The target is a DUF7660 family protein from Prosthecobacter, and the binder is an antibody Fv with a heavy and a light chain, each numbered sequentially from its first residue.

Target sequence: MKTRDDVVLTLKSLLADLSRDRSSWENPSLERYLDAMAAWLDSARMRNTEKPSWELICEMLEAAKVYE

Starting binder: VH: QVQLVQSGAEVKKPGASVKVSCKASGFTSTSYIIHWVRQAPGQRLEWMGWINIDTGYTIYDAKFQGRVTITRDTSASTAYMELSSLRSEDTAVYYCARTLSGTRAFAVWGQGTLVTVSS VL: DIVMTQSPDSLAVSLGERATINCKSSQSLLYFSNGQYLLAWYQQKPGQPPKLLIYWASTRASGVPDRFSGSGSGTDFTLTISSLQAEDVAVYYCKQGRVDYTFGGGTKVEIK

This is the structural model for those sequences.
């Protein structure tokens, strides 16, 4: 079960990772990251996600790094 | 130079599972994402999902969610696609593919693996 | 899901003449980060995997002859073969990469 604190940790981890390992990011710019996040959430696999959750937010933030 | 080599053809009965391998060679990038795409006889190509071979992270198309499992062996630079609860309409050629970085276009394709599902 | 619709389903063209294949998406394929459209064209001959021809709607992949060109924007795209050769007999597919991946239904090109 993810909590609000897990979202904060995910964000901090992603910031550190972006600084340290930028080349592993498919979406390292703000434009690419936001675009990827939107596309990932708009996909058919996410259509059945009816309820927001801290887990969904963490998943979305991590997916946006690598989504292609 | 860059190559994707797949395992050989399979014949399966309905209800069984199949696991197809895709070995990557010649890669020089920092990311090793392998996509899986299938094509039933006379039909269009159909994207199934992808895996990052280094991290194991996967994304599956909704149509295959729950039936497809994509895995990897990082030391062998190999991805695997397993499709369960096979039906006759799963008869297809299964391809692995890699995009040209930044384009989301499939520039490198495996040779294809024919999977035949018949009773 | 983004639906990809190709037309025509088949096309017969004389050697040396122009072949035109259309592809329409149900949503814009614009990729805001670089202003390109996430639309690709593939050629597939019997028994072979697809071959990438065009990406970003109009950029020719390495090694693809100049007679292949892509155009279009937004939701409407065209593949043109300016002077059809015998080796161009194949099925051609468009594909969107904007939200996951969806291929068009294909266009079979034959010699008239």
């Amino acid at each position: 079960m993810k909590t609000r604190d897990d979202v904060v940790l995910t964000l901090k981890s992603l910031l550190a990772d972006l600084s340290r390992d930028r080349s592993s990011w498919e979406n390292p710019s703000l434009e690419r990251y936001l675009d990827a996040m939107a596309a990932w959430l708009d996909s058919a696999r996410m259509r059945n996600t009816e309820k927001p959750s801290w887990e969904l937010i963490c998943e979305m933030l991590e997916a946006a790094k690598v989504y292609e | 130079q860059v190559q994707l080599v797949q395992s050989g053809a399979e014949v399966k009965k309905p209800g069984a599972s199949v696991k197809v391998s895709c070995k990557a060679s010649g890669f020089t990038s920092t990311s090793y994402i392998i996509h899986w795409v299938r094509q039933a006889p006379g039909q269009r190509l159909e994207w199934m999902g992808w895996i990052n071979i280094d991290t194991g992270y996967t994304i599956y198309d909704a149509k295959f969610q729950g039936r497809v499992t994509i895995t990897r062996d990082t030391s062998a630079s190999t991805a695997y696609m397993e499709l369960s609860s096979l039906r006759s309409e799963d008869t297809a050629v299964y391809y692995c593919a890699r995009t040209l970085s930044g384009t989301r276009a499939f520039a490198v394709w495996g040779q294809g693996t024919l999977v035949t599902v018949s009773s | 899901d983004i639906v990809m619709t190709q037309s025509p389903d088949s096309l017969a063209v004389s050697l040396g003449e122009r072949a035109t294949i259309n592809c329409k998406s149900s949503q814009s394929l614009l990729y805001f980060s670089n202003g390109q459209y996430l639309l690709a064209w593939y050629q597939q001959k019997p028994g072979q995997p697809p071959k990438l021809l065009i990406y970003w709607a109009s950029t020719r992949a390495s090694g693809v002859p100049d007679r292949f060109s892509g155009s279009g924007s937004g939701t409407d795209f065209t593949l043109t073969i300016s002077s059809l050769q015998a080796e161009d007999v194949a099925v051609y597919y468009c594909k969107q990469g904007r939200v996951d991946y969806t291929f068009g239904g294909g266009t079979k090109v034959e010699i008239k």

Both the structures and the changes in binding described here were computed by a model that judges predicted interfaces; none of them was measured.

The first design carried a single substitution, Y to R at position 31 of the light chain. Y31 lies in CDR-L1, where it hydrogen-bonded to the target's R32 and rested against the target's D35. Once R31 was introduced, the binder became, by prediction, a weaker binder than the start, which therefore remained the best design so far. R31 did form a salt bridge with D35, but it also sat close to R32, and light R98 gave up its own salt bridge with D35 for one with the target's D42. The likely reason is charge: a second positive group was placed beside R32.

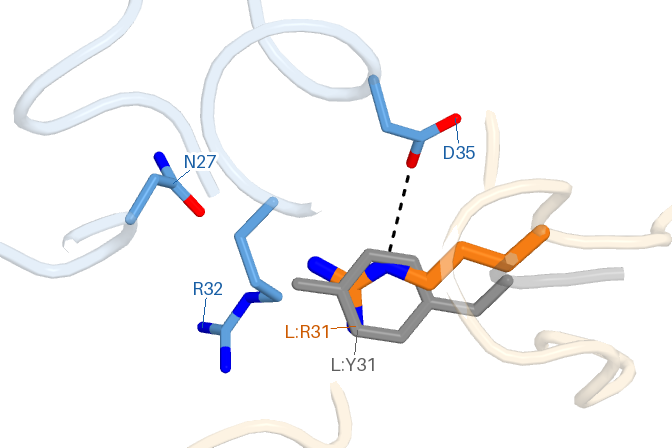
Close-up of light Y31R with the target's N27, R32 and D35; the old side chain is gray, the new one orange and the target's residues blue. In every panel, a dashed line is a polar contact in that particular model; the discussion ignores those that don't recur across predictions.

The next design combined two substitutions, T to I at position 55 of the heavy chain and F to Y at position 32 of the light chain. Heavy T55, in CDR-H2, had no steady contact with the target, and light F32, in CDR-L1, only grazed D35. The computed annotation for the pair was affinity-enhancing, and both substitutions were carried forward. I55 still had no steady contact, while Y32 hydrogen-bonded to D35 through its backbone. Since that bond does not involve the new hydroxyl group, the contacts don't explain the gain, and the two substitutions cannot be credited separately.

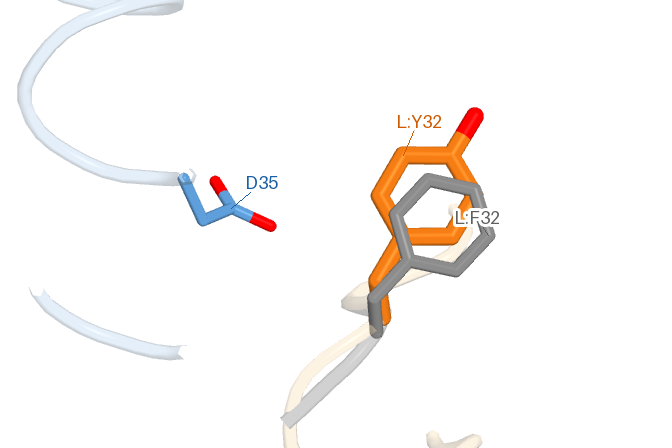
Close-up of light F32Y with the target's D35.

Next came V to Y at position 99 of the light chain. V99, in CDR-L3, rested against the target's A39 and S43, two small residues. Should the binder carry Y99, the model expected its affinity for the target to fall, and by a large margin, so V99 was kept. The tyrosine still touched A39 but lost S43, and heavy A62 came away from the target's A44. A plausible reason is size: the bulky ring probably fits poorly where the compact valine had sat.

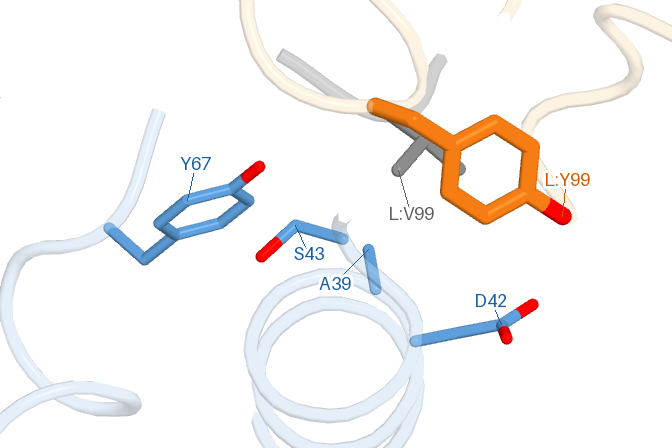
Close-up of light V99Y with the target's A39, D42, S43 and Y67.

The following design changed two neighbors in CDR-L3 of the light chain, D to Y at position 100 and Y to I at position 101. D100 formed a salt bridge with the target's R45 and hydrogen-bonded to the target's Y67 through both backbone and side chain. Y101 used its side chain to hydrogen-bond to the backbone of the target's E68, and also lay against that residue. With both substitutions, the predicted affinity of the binder for the target fell sharply, and neither was kept. The model could not place either new side chain reliably, so there are no new contacts to read. The loss probably reflects missing polar groups, since tyrosine has no charge to offer R45 and isoleucine's side chain cannot hydrogen-bond at all, but the two shares cannot be separated.

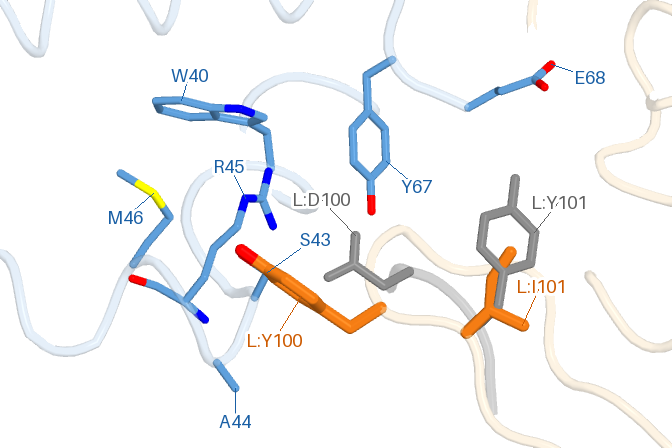
Light D100Y and Y101I laid onto the earlier design's pose, with the target's W40, S43, A44, R45, M46, Y67 and E68.

Two light-chain substitutions were again made together, Y to F at position 31 and D to S at position 100. Y31 still hydrogen-bonded to R32 and rested against D35, and D100 still held R45 and Y67. Once both were introduced, the binder became a much weaker binder in the model's estimate, and the best design so far stood unchanged. F31 kept its place against D35 but lost the hydrogen bond to R32, while S100 made no steady contact. Lost polar and charged contacts are the likely cause, though the pair doesn't show which position mattered more.

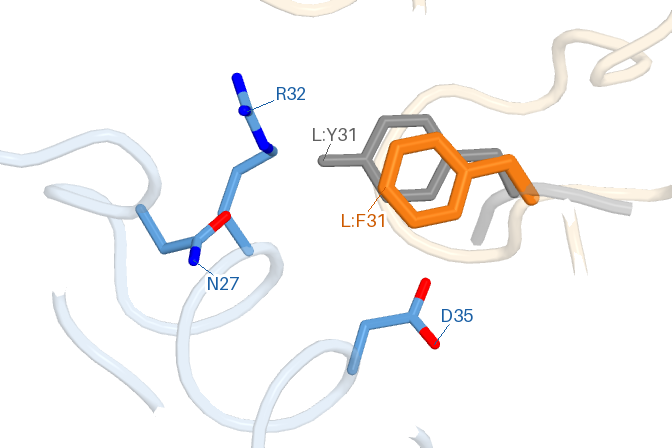
Close-up of light Y31F with the target's N27, R32 and D35.

The next substitution was G to K at position 102 of the heavy chain. G102 sits in CDR-H3, where its backbone hydrogen-bonded to the target's E26. The predicted annotation for K102 was affinity-reducing, and glycine was retained. The bond to E26 disappeared, and the lysine lay against R32 instead. Two positive charges at close quarters probably repel each other, which would fit the result.

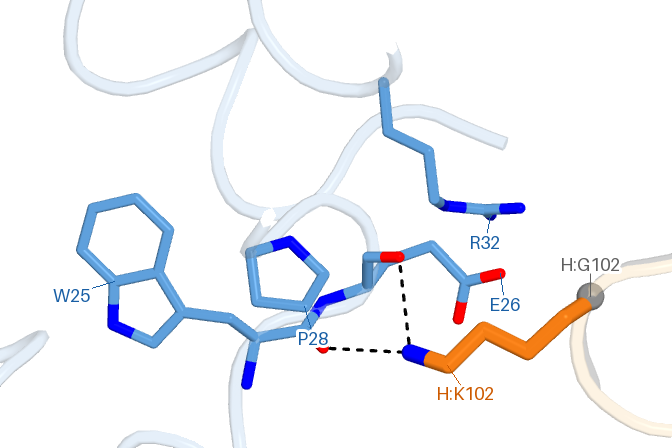
Close-up of heavy G102K with the target's W25, E26, P28 and R32.

Position 101 of the light chain was then changed alone, from Y to H. The tyrosine's side chain hydrogen-bonded to the backbone of E68 and also lay against that residue. Should the binder carry H101, its affinity for the target was predicted to rise, and the histidine was carried forward. H101 kept the hydrogen bond but not the broader contact with E68, and heavy S101 gained a hydrogen bond to E26. Histidine is a smaller ring that can still hydrogen-bond, which may explain why the change was tolerated; why it was an improvement is less clear from the contacts.

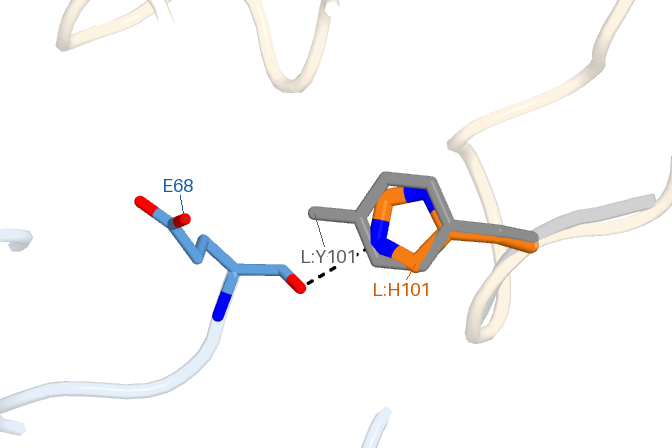
Close-up of light Y101H with the target's E68.

In the next design, R became N at position 104 of the heavy chain. R104, in CDR-H3, lay across the target's Y67 and E68. With N104, the computed affinity of the binder for the target fell by a large margin, and arginine stayed. The asparagine reached only E68. Heavy Y57 also lost its contacts with the target's E59, and heavy S101 its hydrogen bond to E26. The likely reason is that asparagine is shorter and carries no positive charge to set against the acidic E68.

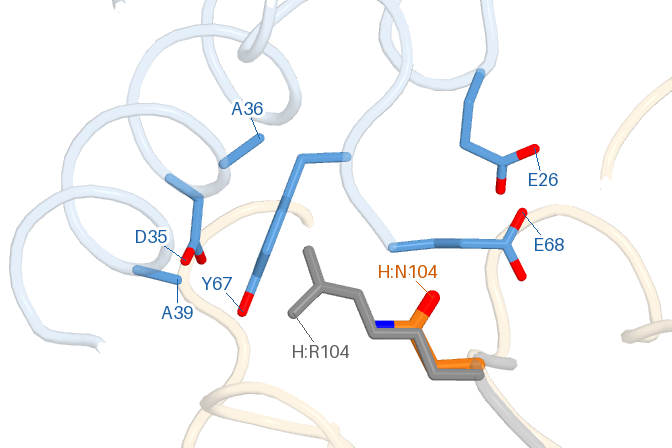
Close-up of heavy R104N with the target's E26, D35, A36, A39, Y67 and E68.

The substitution L to I at position 30 of the light chain followed. L30 is in CDR-L1 and had no steady contact with the target. Once I30 was introduced, the binder was predicted to be neither a tighter nor a weaker binder, and the best design so far was left as it was. I30 made no steady contact either, although some contacts shifted elsewhere: light D100 lost its salt bridge with R45, while heavy Y57 gained a hydrogen bond to the same residue. A swap between two similar greasy side chains away from the target would be expected to matter little.

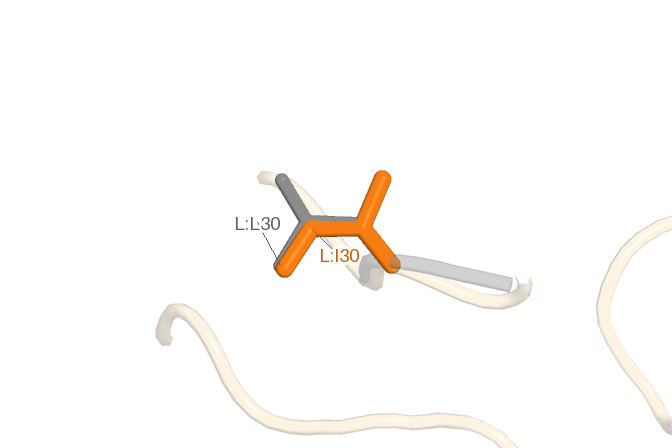
Close-up of light L30I, where no target residue is close enough to be drawn.

Two substitutions then came together, T to P at position 99 of the heavy chain and Y to N at position 31 of the light chain. Heavy T99, in CDR-H3, hydrogen-bonded to E68 and lay against it; light Y31 had its usual contacts with R32 and D35. The model's annotation for the pair was affinity-reducing, and neither was kept. P99 had no steady contact, N31 only grazed D35, and heavy H35 lost its hold on E68. Asparagine has no aromatic ring to lay against D35, which may be part of the reason, but the proline's share is unknown.

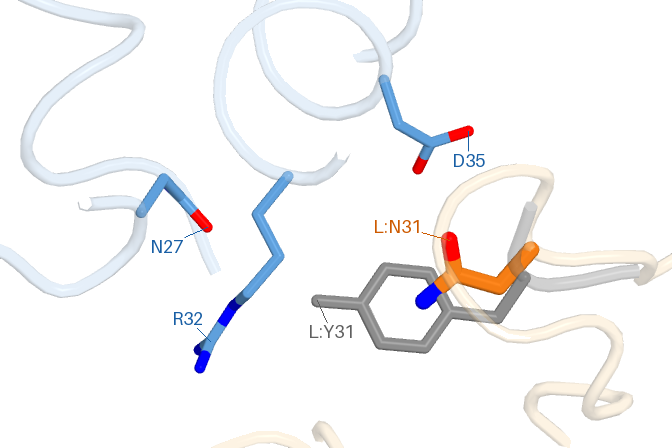
Close-up of light Y31N with the target's N27, R32 and D35.

Next, I became N at position 33 of the heavy chain. I33, in CDR-H1, rested against the target's V66 and E68. Should the binder carry N33, its affinity for the target was expected to rise, and the asparagine was carried forward. Its side chain hydrogen-bonded to the backbone of V66 and to E68, and still lay against E68. Heavy N52 and I55 now also touched V66. The probable reason is polarity: asparagine can hydrogen-bond to the acidic E68, and isoleucine cannot.

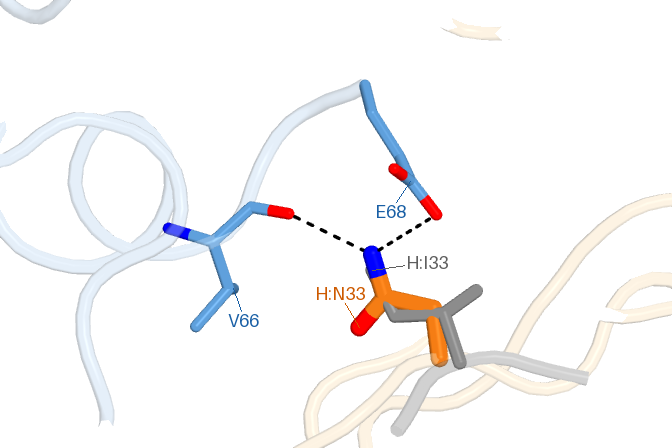
Close-up of heavy I33N with the target's V66 and E68.

The next design paired two light-chain substitutions, Y to N at position 32 and D to R at position 100. Y32 hydrogen-bonded to D35 through its backbone, and D100 to Y67 through both backbone and side chain. With both in place, the predicted affinity of the binder for the target fell, and the best design so far was unchanged. N32 made no steady contact, R100 merely brushed S43, and heavy H35 no longer lay against E68. Reversing the charge at position 100, in a region where the target carries R45, is a plausible cause, but N32 may have contributed.

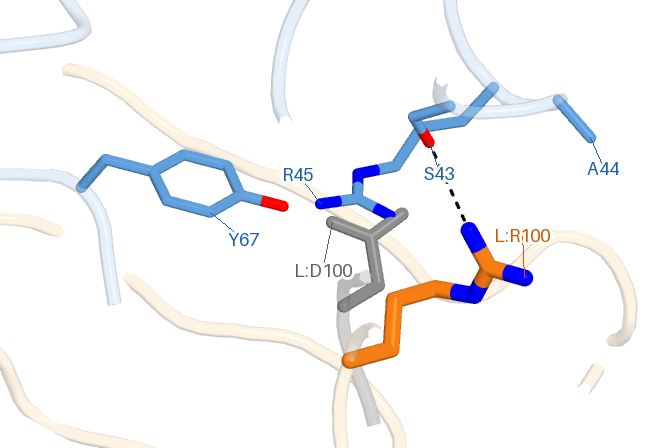
Close-up of light D100R with the target's S43, A44, R45 and Y67.

Position 99 of the heavy chain was then changed alone, from T to G. The threonine hydrogen-bonded to E68 and rested against it. Once G99 was introduced, the binder became neither tighter nor weaker by the model's reckoning, and threonine was kept. Glycine, with no side chain to offer, only skimmed E68. Other heavy-chain residues, N33 among them, also reach E68, which may be why this loss cost so little.

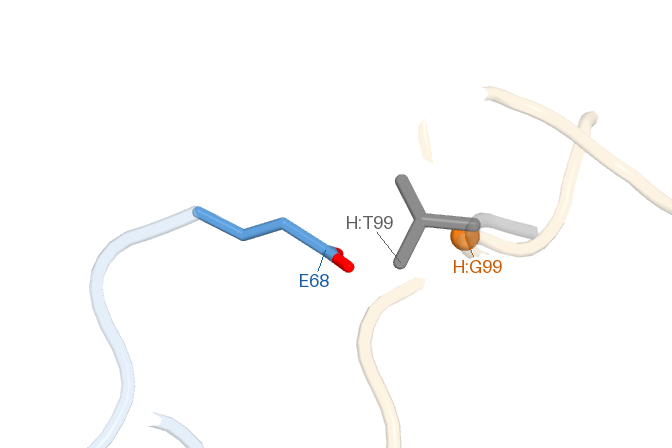
Close-up of heavy T99G with the target's E68.

The substitution R to P at position 98 of the light chain came next. R98, in CDR-L3, formed a salt bridge with D35. The computed annotation for P98 was affinity-neutral, so arginine stayed. The proline only grazed A39 and Y67, and the salt bridge was gone. Elsewhere, light D1 formed a salt bridge with the target's R47, and the side chain of light D100 hydrogen-bonded to the backbone of A44. These new polar contacts may have offset the lost one.

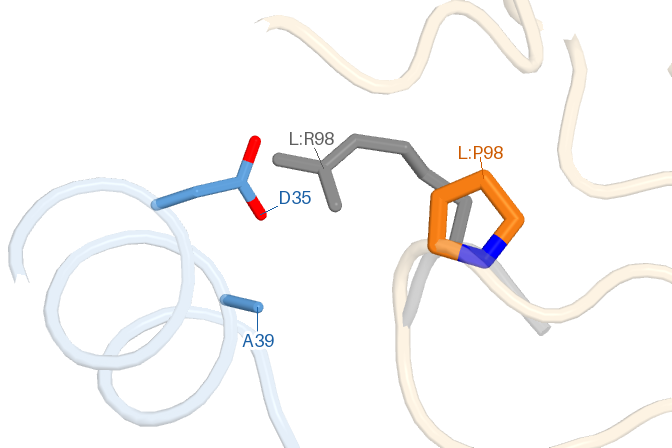
Close-up of light R98P with the target's D35 and A39.

The last design changed S to K at position 101 of the heavy chain. S101, in CDR-H3, hydrogen-bonded to E26. Should the binder carry K101, its affinity for the target was predicted to hold steady, and serine was retained. The lysine's side chain hydrogen-bonded to the backbone of the target's S23 and W25 and lay against E26. One set of polar contacts seems to have been exchanged for another of similar worth.

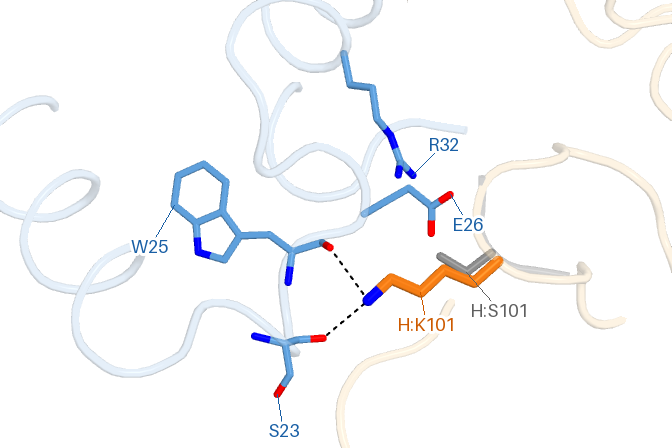
Close-up of heavy S101K with the target's S23, W25, E26 and R32.

The best design overall was therefore the one that carried I33N and T55I in the heavy chain and F32Y and Y101H in the light chain. It was predicted to bind far better than the start.

Best design: VH: QVQLVQSGAEVKKPGASVKVSCKASGFTSTSYNIHWVRQAPGQRLEWMGWINIDIGYTIYDAKFQGRVTITRDTSASTAYMELSSLRSEDTAVYYCARTLSGTRAFAVWGQGTLVTVSS VL: DIVMTQSPDSLAVSLGERATINCKSSQSLLYYSNGQYLLAWYQQKPGQPPKLLIYWASTRASGVPDRFSGSGSGTDFTLTISSLQAEDVAVYYCKQGRVDHTFGGGTKVEIK

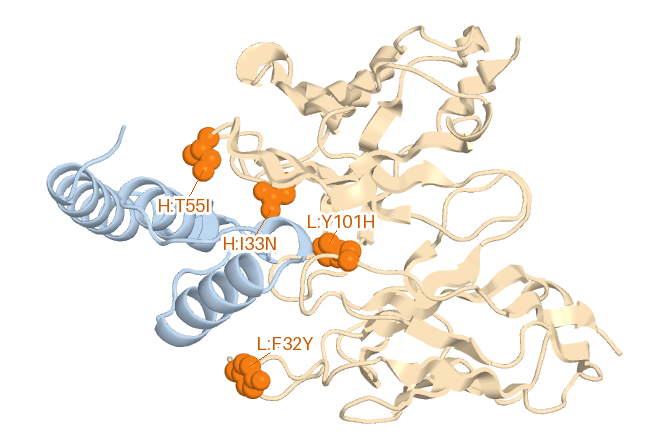
The whole final complex, with the target in pale blue, the binder in pale orange and the side chains that differ from the start as orange spheres.

What, then, does this target want from a binder? Around E68, the predictions favor side chains that can hydrogen-bond or carry positive charge: asparagine at heavy 33, arginine at heavy 104 and histidine at light 101. Heavy H35 also holds E68, though it was never varied. Shortening R104 to asparagine was costly.

Near R32 and R45, the predictions favor avoiding added positive charge. Lysine at heavy 102 and arginine at light 31 both lost ground when tested alone. Tyrosine remains the favored choice at light 31, and aspartate at light 100, but every substitution at light 100 came with another, so its own weight is uncertain. At light 99, beside small target residues, compact valine is favored over tyrosine.

Other positions look more forgiving. Glycine at heavy 99, lysine at heavy 101, isoleucine at light 30 and proline at light 98 each left the prediction about level. Isoleucine at heavy 55 and tyrosine at light 32 are favored only as a pair.